# A minibinder on the sheet of the ribonuclease P protein

The starting design is a 64-residue minibinder with a short strand followed by helices. It sits against the β-sheet of its target, the protein component of bacterial ribonuclease P. Every structure and binding change described here comes from computation, not from observation.

Target sequence: MEQLDNRFPAERRLRKRRDFIKCKQMGRIIHTSHFLVFALKRDDEQVRLGVTVSRRVGGAVTRNRVKRLIREFFRTRQQQLPKGFDLSIIAKGHAGNIDLATVCSELEVLLRPEVYEKKRLKRSCSGKS

Starting binder: MIMEVSEFRNLFLKWLKENGHKYLSPEDLEKLKKAVEENLEEAIIMGAAFEAFDKFLEWLQEQQ

The two are predicted to dock like this:
């Protein structure tokens, strides 16, 4: 049996840009101090993660460090993520000195299911389901 | 801050039309506006390389 505890399943990486768009218009944008998160609803129960770190953040070492911190957050919380979304995380240009605690603090919002639903639903979550 | 993709796209286009020239060459501005209209996710990835995008996000945060 293979342990996948420190990486997203291989199929979870966004295969290509077109797949992002095709999953479609029913998406949310979550904006935090250091990140912009593009969350698109999928037709299945998978969660896929894409990470983009702006070259304005720094050189390759710095950008890879930031990517690693973002992926660490997701690796350790993958069981808590609402299922059925493609997530594209963009680190903003001033994210170069960010630490894991800040990443976790800012991205914790992604663990809340209501973030992925339209606000102001008329009270019928009607027909449960 | 959380919003629908469509609202983000509209605000980004509005901001680019009004402010993009301050931070982008005319050529880059037109490319980015086109991308926002055609493929917002691609436009965000492209835009992340520009100071203009950081400025838009600052402006956006202030709107909320």
């Amino acid at each position: 049996m293979e342990q996948l505890d420190n990486r997203f399943p291989a199929e979870r990486r966004l295969r290509k840009r077109r797949d992002f768009i095709k999953c479609k218009q029913m998406g949310r944008i979550i904006h935090t101090s250091h990140f912009l998160v593009f969350a698109l609803k999928r037709d299945d129960e998978q969660v896929r993660l894409g990470v983009t770190v702006s070259r304005r953040v720094g050189g390759a070492v710095t950008r890879n460090r930031v990517k690693r911190l973002i992926r660490e957050f997701f690796r350790t919380r993958q069981q808590q993520l609402p299922k059925g979304f493609d997530l594209s995380i963009i680190a903003k240009g001033h994210a170069g000195n960010i630490d894991l605690a800040t990443v976790c603090s800012e991205l914790e919002v992604l663990l809340r299911p209501e973030v992925y639903e339209k606000k102001r639903l008329k009270r019928s979550c009607s027909g449960k389901s | 801050m959380i919003m629908e993709v469509s609202e983000f796209r509209n605000l980004f286009l509005k901001w680019l039309k009004e402010n993009g020239h301050k931070y982008l060459s005319p050529e880059d501005l037109e490319k980015l506006k086109k991308a926002v209209e055609e493929n917002l996710e691609e436009a965000i990835i492209m835009g992340a390389a520009f100071e203009a995008f950081d400025k838009f996000l600052e402006w956006l945060q202030e709107q909320q």

The binder's strand pairs with the edge of the sheet: its Met1, Met3 and Val5 make backbone hydrogen bonds to the target's His31, Ile29 and Gly27. Its Ile44 rests on a hydrophobic patch formed by the target's Leu36, Phe38 and Ile90, while its Glu4 and Asp54 form salt bridges with the target's Arg28 and Arg56. Each step below makes substitutions in the current lead, the best design so far, and is compared with it.

## The edge and face of the sheet

Is the binder predicted to bind better with M3I, I44Y and L57F? Yes, better, and this becomes the current lead. The binder's Ile3 keeps its backbone bond to the target's Ile29 and adds side-chain contact there, as suits a β-branched residue in a strand. In the third helix, Tyr44 retains the target's Phe38 and Ile90 and trades Leu36 for Lys24. In the fourth, Phe57 stays against the target's His31 and exchanges Leu36 and Lys92 for Ile29. The rings may cover the sheet more fully, but the pose shifts and no single substitution can be credited.

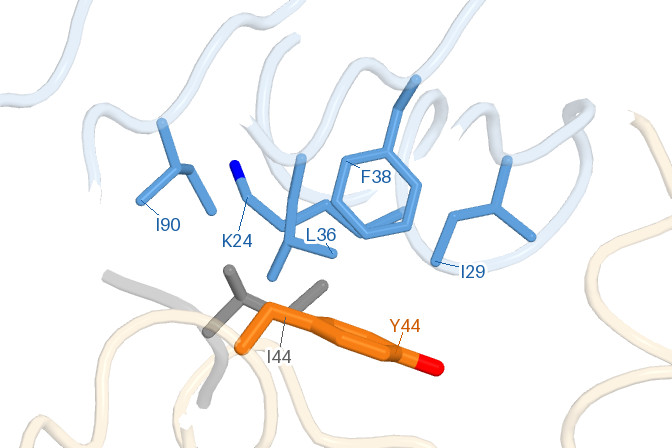
I44Y near the target's Lys24, Phe38 and Ile90, with the old side chain gray, the new one orange and target residues blue. Here and below, any dashes link polar atoms that lie close in one sampled model; the discussion ignores those that don't recur across predictions.

Should we expect the L40I, E42K variant to bind more tightly or more loosely? Neither; it is predicted to bind about as well, so the lead stays. Both sites lie in the binder's third helix and previously made no steady contact. Ile40 now meets the target's Gln25, Ile29 and Phe38, with a backbone hydrogen bond to Gln25, while Lys42 finds no partner. The binder's Val5 swaps some contacts as the pose moves, so gains and losses may cancel.

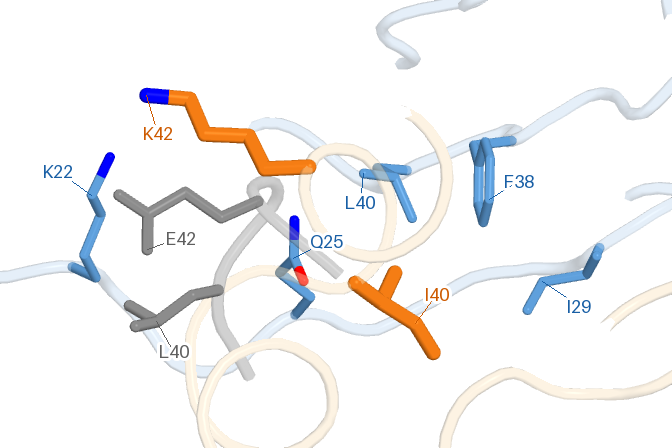
L40I and E42K near the target's Gln25, Ile29 and Phe38, with the old binder laid onto the new pose.

Would G47Q with F57Y likely compromise the binder's hold? Yes, severely: the model can no longer place the binder reliably. In the lead, the binder's loop residue Gly47 hydrogen-bonds through its backbone to the target's Arg56. Glutamine might restrict that loop, or tyrosine's hydroxyl might fit poorly beside the target's Ile29 and His31.

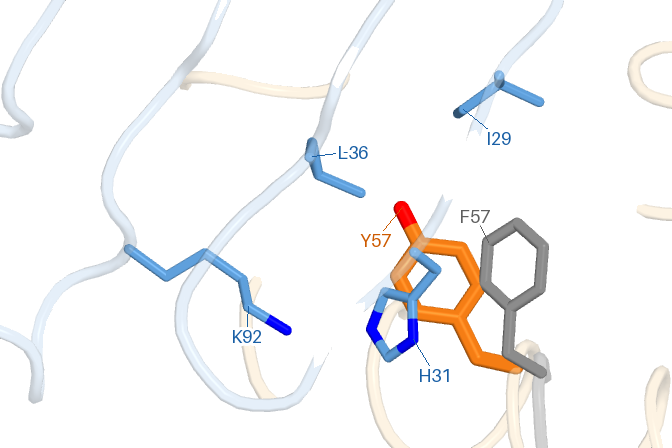
F57Y near the target's Ile29 and His31, with the variant laid onto the earlier pose.

Do M1L, I3L and D54N improve predicted binding? No, they make it worse. The binder's Leu1 makes a backbone bond to the target's His31, which Met1 only grazes in the lead, but Leu3 loses side-chain contact with the target's Ile29. Asn54 gives up aspartate's hydrogen bond to the target's His31 and salt bridge with Lys92. Those losses plausibly outweigh the gain, though the pose also changes.

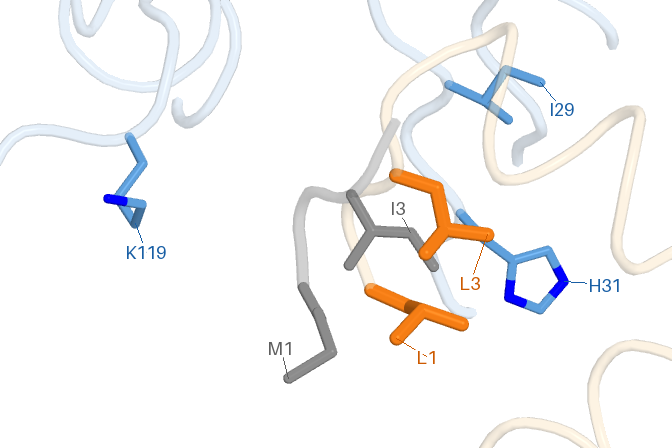
I3L and M1L beside the target's Ile29 and His31.

## Around the binder's third helix

Does the model favor a tighter or a looser hold with I45F and F50K? Tighter, and this variant becomes the current lead. The binder's Phe45 keeps isoleucine's contact with the target's Ile90 and extends to Thr52, so the larger ring may fill more of the sheet face. Lys50 leaves phenylalanine's contacts with the target's Ser54, Ile90, Lys92 and Gly93 to lie against Arg56. Pairing positive charges is hardly an obvious benefit, and the contribution of either substitution is unresolved. In the shifted pose, the binder's Leu40 returns to the target's Phe38.

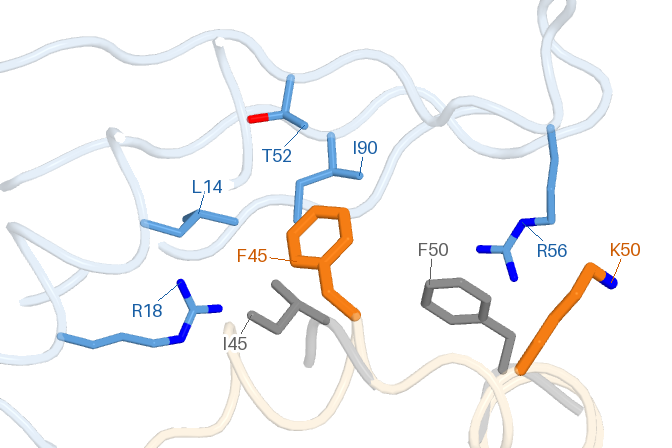
F50K and I45F near the target's Thr52, Arg56 and Ile90, with the old binder laid onto the new pose.

Would L40K and E42K be expected to weaken the hold? Yes, greatly, and no dependable arrangement emerges. The binder's position 42 has no steady partner, and lysine was tolerated there alongside L40I. Suspicion therefore falls on Lys40, which replaces a hydrophobic side chain with a charged one against the target's Phe38.

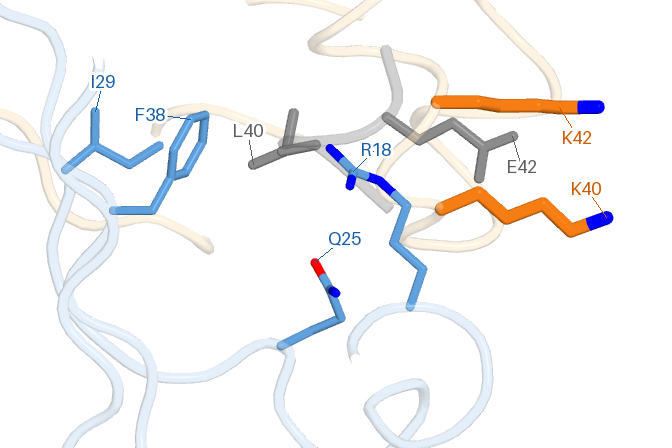
L40K and E42K near the target's Gln25 and Phe38, with the variant laid onto the earlier pose.

Is predicted binding better with E42K and M46F? No, about the same, and neither is kept. The binder's positions 42 and 46 make no lasting contact before or after, although its Leu40 gains a backbone bond to the target's Gln25. An added charge or ring seems to matter little where it does not engage the target.

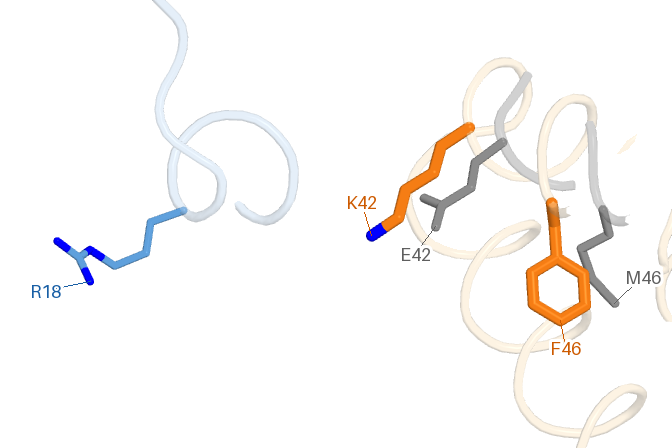
E42K and M46F, shown with the target's Arg18.

## Arg28 and the hydrophobic patch on the target

Will E4Y with F57I bind more tightly or more loosely in the model? Far more loosely, with the binder's position left uncertain. Tyrosine cannot reproduce the salt bridge from the binder's Glu4 to the target's Arg28. Isoleucine also removes the ring that lies against the target's His31 and Leu36. Either change could account for the result.

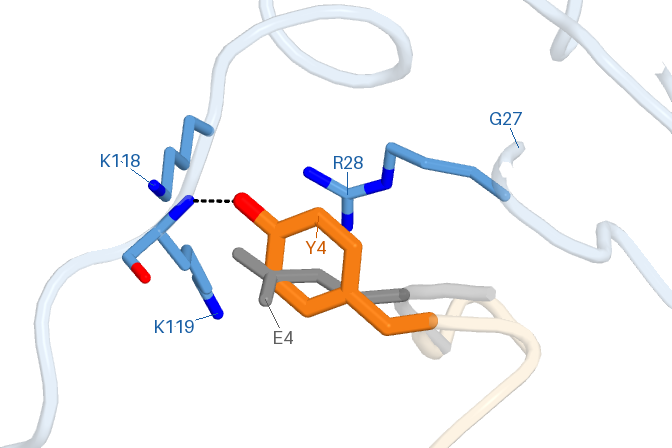
E4Y near the target's Gly27, Arg28 and Lys118.

Are Y44L and Q64G likely to undermine the hold? Yes, the predicted loss is large, and the binder has no well-defined placement. Its terminal Gln64 has no steady contact, whereas its Tyr44 covers the target's Leu36 and Ile90. The likelier cause is that leucine, though hydrophobic, cannot replace the broad ring.

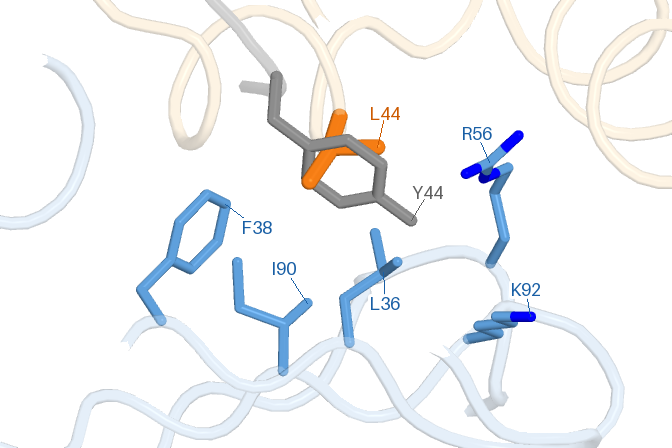
Y44L near the target's Leu36, Phe38 and Ile90.

Does the binder do better in the model with Y44N and F57E? No, far worse, and the predicted complex is unreliable. Both of these binder rings border the target's Leu36. A small amide and a charged carboxylate are poor matches for such nonpolar surface, although their effects cannot be separated.

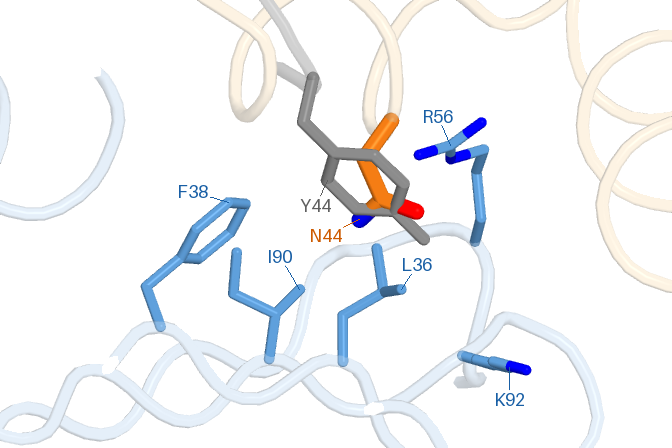
Y44N near the target's Leu36, Phe38 and Ile90.

What of E4Q, E38W and Q61D: a tighter predicted grip or a looser one? Much looser. The binder's Gln4 still touches the target's Arg28 and reaches Lys118, but the salt bridge is gone. In the binder's second helix, Trp38 only brushes the target's Arg15, Asp19 and Lys22, where glutamate brushed Gln25. The binder's Asp61 gains a hydrogen bond to the target's His31 where glutamine had no steady contact. The lost charge pair is a plausible cause, but it is not tested alone.

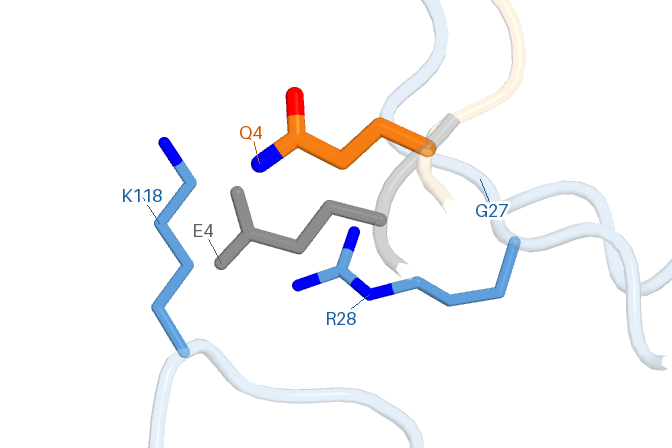
E4Q beside the target's Arg28 and Lys118.

Would E41Y and K50W probably loosen the hold? Yes, by a wide predicted margin. The binder's Glu41 lies against the target's Phe38 and hydrogen-bonds to Ser88; tyrosine loses both interactions, touching Phe20 and Ser88 instead. Trp50 moves from the target's Arg56 to Ser54, and the pose shifts. Extra aromatic bulk apparently does not make up for a specific polar contact here.

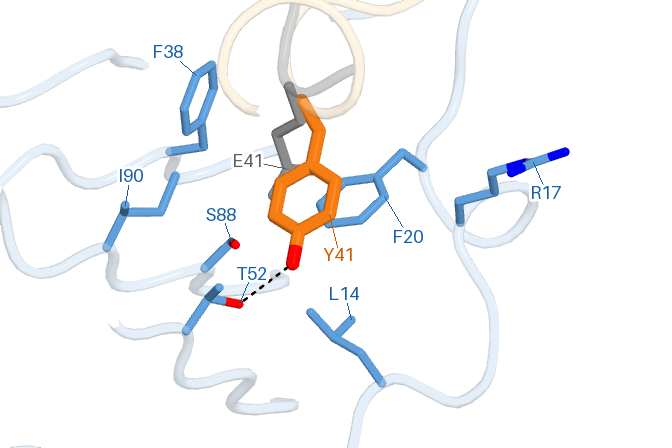
E41Y near the target's Phe20, Phe38 and Ser88.

## The target's Gln25 loop and the neighboring sheet

Is the binder predicted to bind better with E38F and L40I? Yes, better, making this the current lead. The binder's Phe38 only skims the target's Ile21, Cys23 and Gln25, little more than glutamate did. Its Ile40 keeps leucine's contact with the target's own Phe38 and adds a backbone bond to Gln25, to which the binder's Asn39 now hydrogen-bonds too. Better seating against this loop may explain the gain. L40I brought no benefit with E42K in an earlier lead, so context seems to matter.

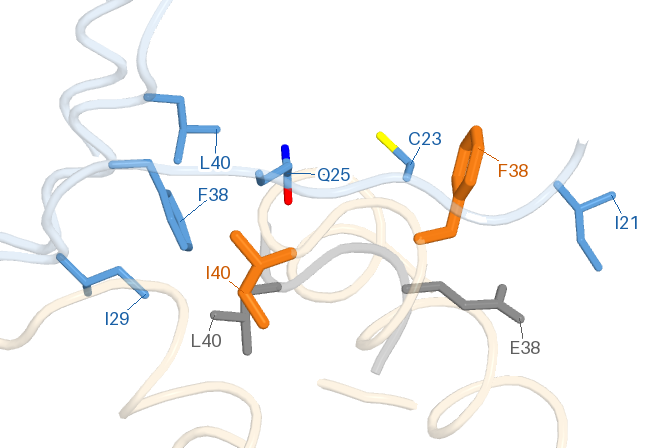
L40I and E38F near the target's Ile21, Cys23, Gln25 and Phe38.

Should the I2L, F38T variant hold more tightly or more loosely? Far more loosely, the model predicts. The binder's Leu2 keeps the target's Arg28, Ile30 and Val115 and adds Ile29 and Tyr116, while Thr38 gains a backbone bond to the target's Gln25. However, the pose moves, costing the binder's Met1 its backbone bond to the target's His31 and its Ile3 the side-chain contact with Ile29. New contacts seem not to compensate for a disturbed strand.

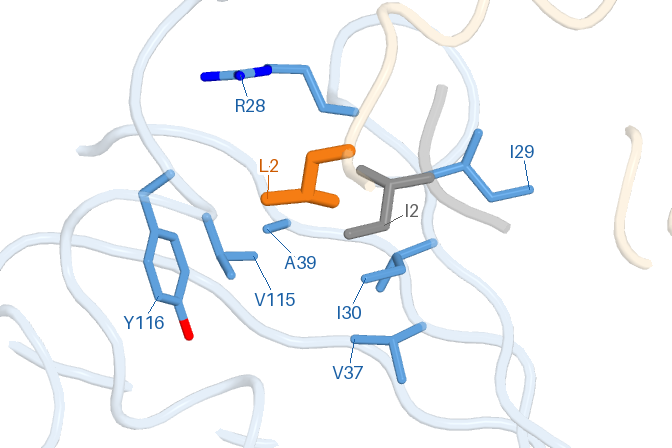
I2L among the target's Arg28, Ile30, Val115 and Tyr116.

Would E37L and F57S likely compromise the hold? Yes, the computed drop is large. The binder's position 37 merely loses a glancing contact with the target's Cys23. Ser57, however, loses the target's Leu36 and hardly reaches His31, probably leaving uncovered the surface that the ring occupied. The binder shifts, and its Asn39 loses the hydrogen bond to the target's Gln25.

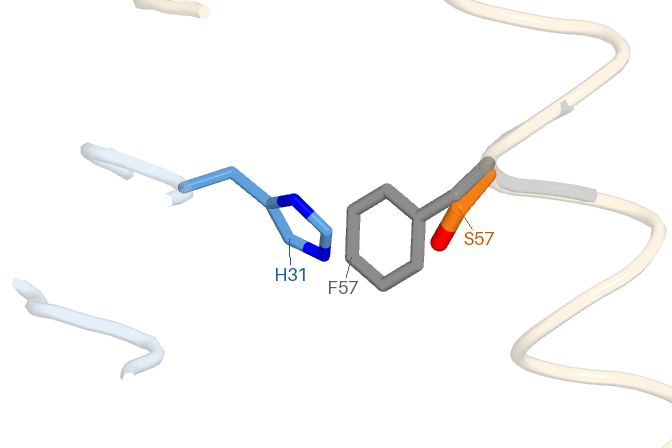
F57S beside the target's His31, with the old binder laid onto the new pose.

Do N39S and Y44I give better predicted binding? No, far worse, with no trustworthy placement. Serine may be too short to make the bond from the binder's Asn39 to the target's Gln25. Isoleucine did contact the target's Leu36, Phe38 and Ile90 in the starting design, so it can fit there, but this lead may depend on the larger tyrosine.

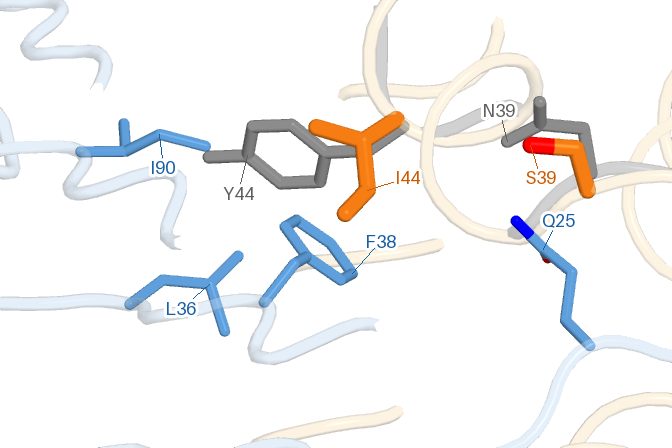
Y44I and N39S near the target's Gln25, Leu36, Phe38 and Ile90, with the variant laid onto the earlier pose.

Are V5A, E37D and F45M expected to tighten or loosen binding? They loosen it greatly in the model. The binder's Val5 nestles along the target from Gln25 through Ile29, whereas alanine keeps only Gly27. Met45 preserves the contacts with the target's Thr52 and Ile90, and Asp37 loses only a faint touch on Cys23. The binder's Asn39 and Ile40 also lose their bonds to the target's Gln25. Shrinking Val5 is the most evident explanation, though it is not isolated.

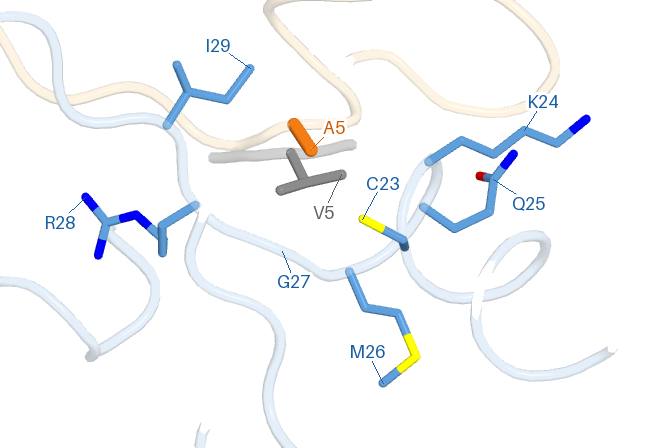
V5A beside the target's stretch from Cys23 to Ile29.

## What this target wants

The best design overall carries M3I, E38F, L40I, I44Y, I45F, F50K and L57F. It is predicted to bind far better than the start, with a confidently modelled interface.

Final binder: MIIEVSEFRNLFLKWLKENGHKYLSPEDLEKLKKAVEFNIEEAYFMGAAKEAFDKFFEWLQEQQ

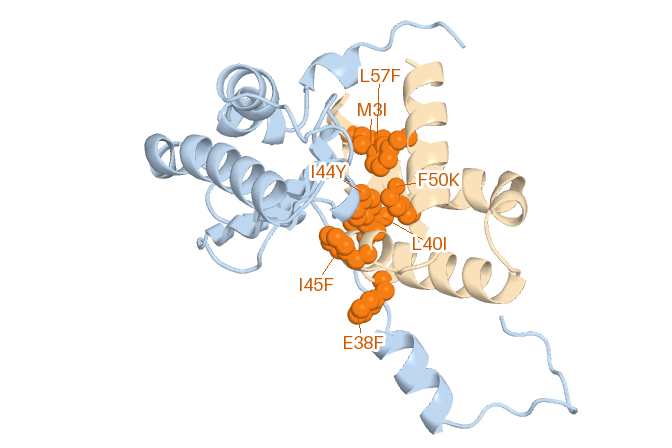
The final complex, with the target pale blue, the binder pale orange and side chains that differ from the start as orange spheres.

The predictions favor a strand paired with the target's Gly27, Ile29 and His31, with β-branched side chains at binder positions 2, 3 and 5 and an acid at 4 facing the target's Arg28. Across the sheet face, they favor the binder's Tyr44 over the target's Leu36, Phe38 and Ile90, its Phe45 by Thr52 and Ile90, and its Phe57 against His31 and Leu36. A hydrophobic residue at binder position 40 suits the target's Phe38, while the binder's Asn39 and Glu41 supply hydrogen bonds to the target's Gln25 and Ser88.

The predictions argue against shrinking binder positions 5, 44 and 57, putting charge at 40, making 57 polar or removing the charge at 4. Positions 42 and 46 appear tolerant, and the contacts leave the value of the binder's Phe38 and Lys50 unclear. Because every step combines substitutions, these preferences for individual positions remain inferences.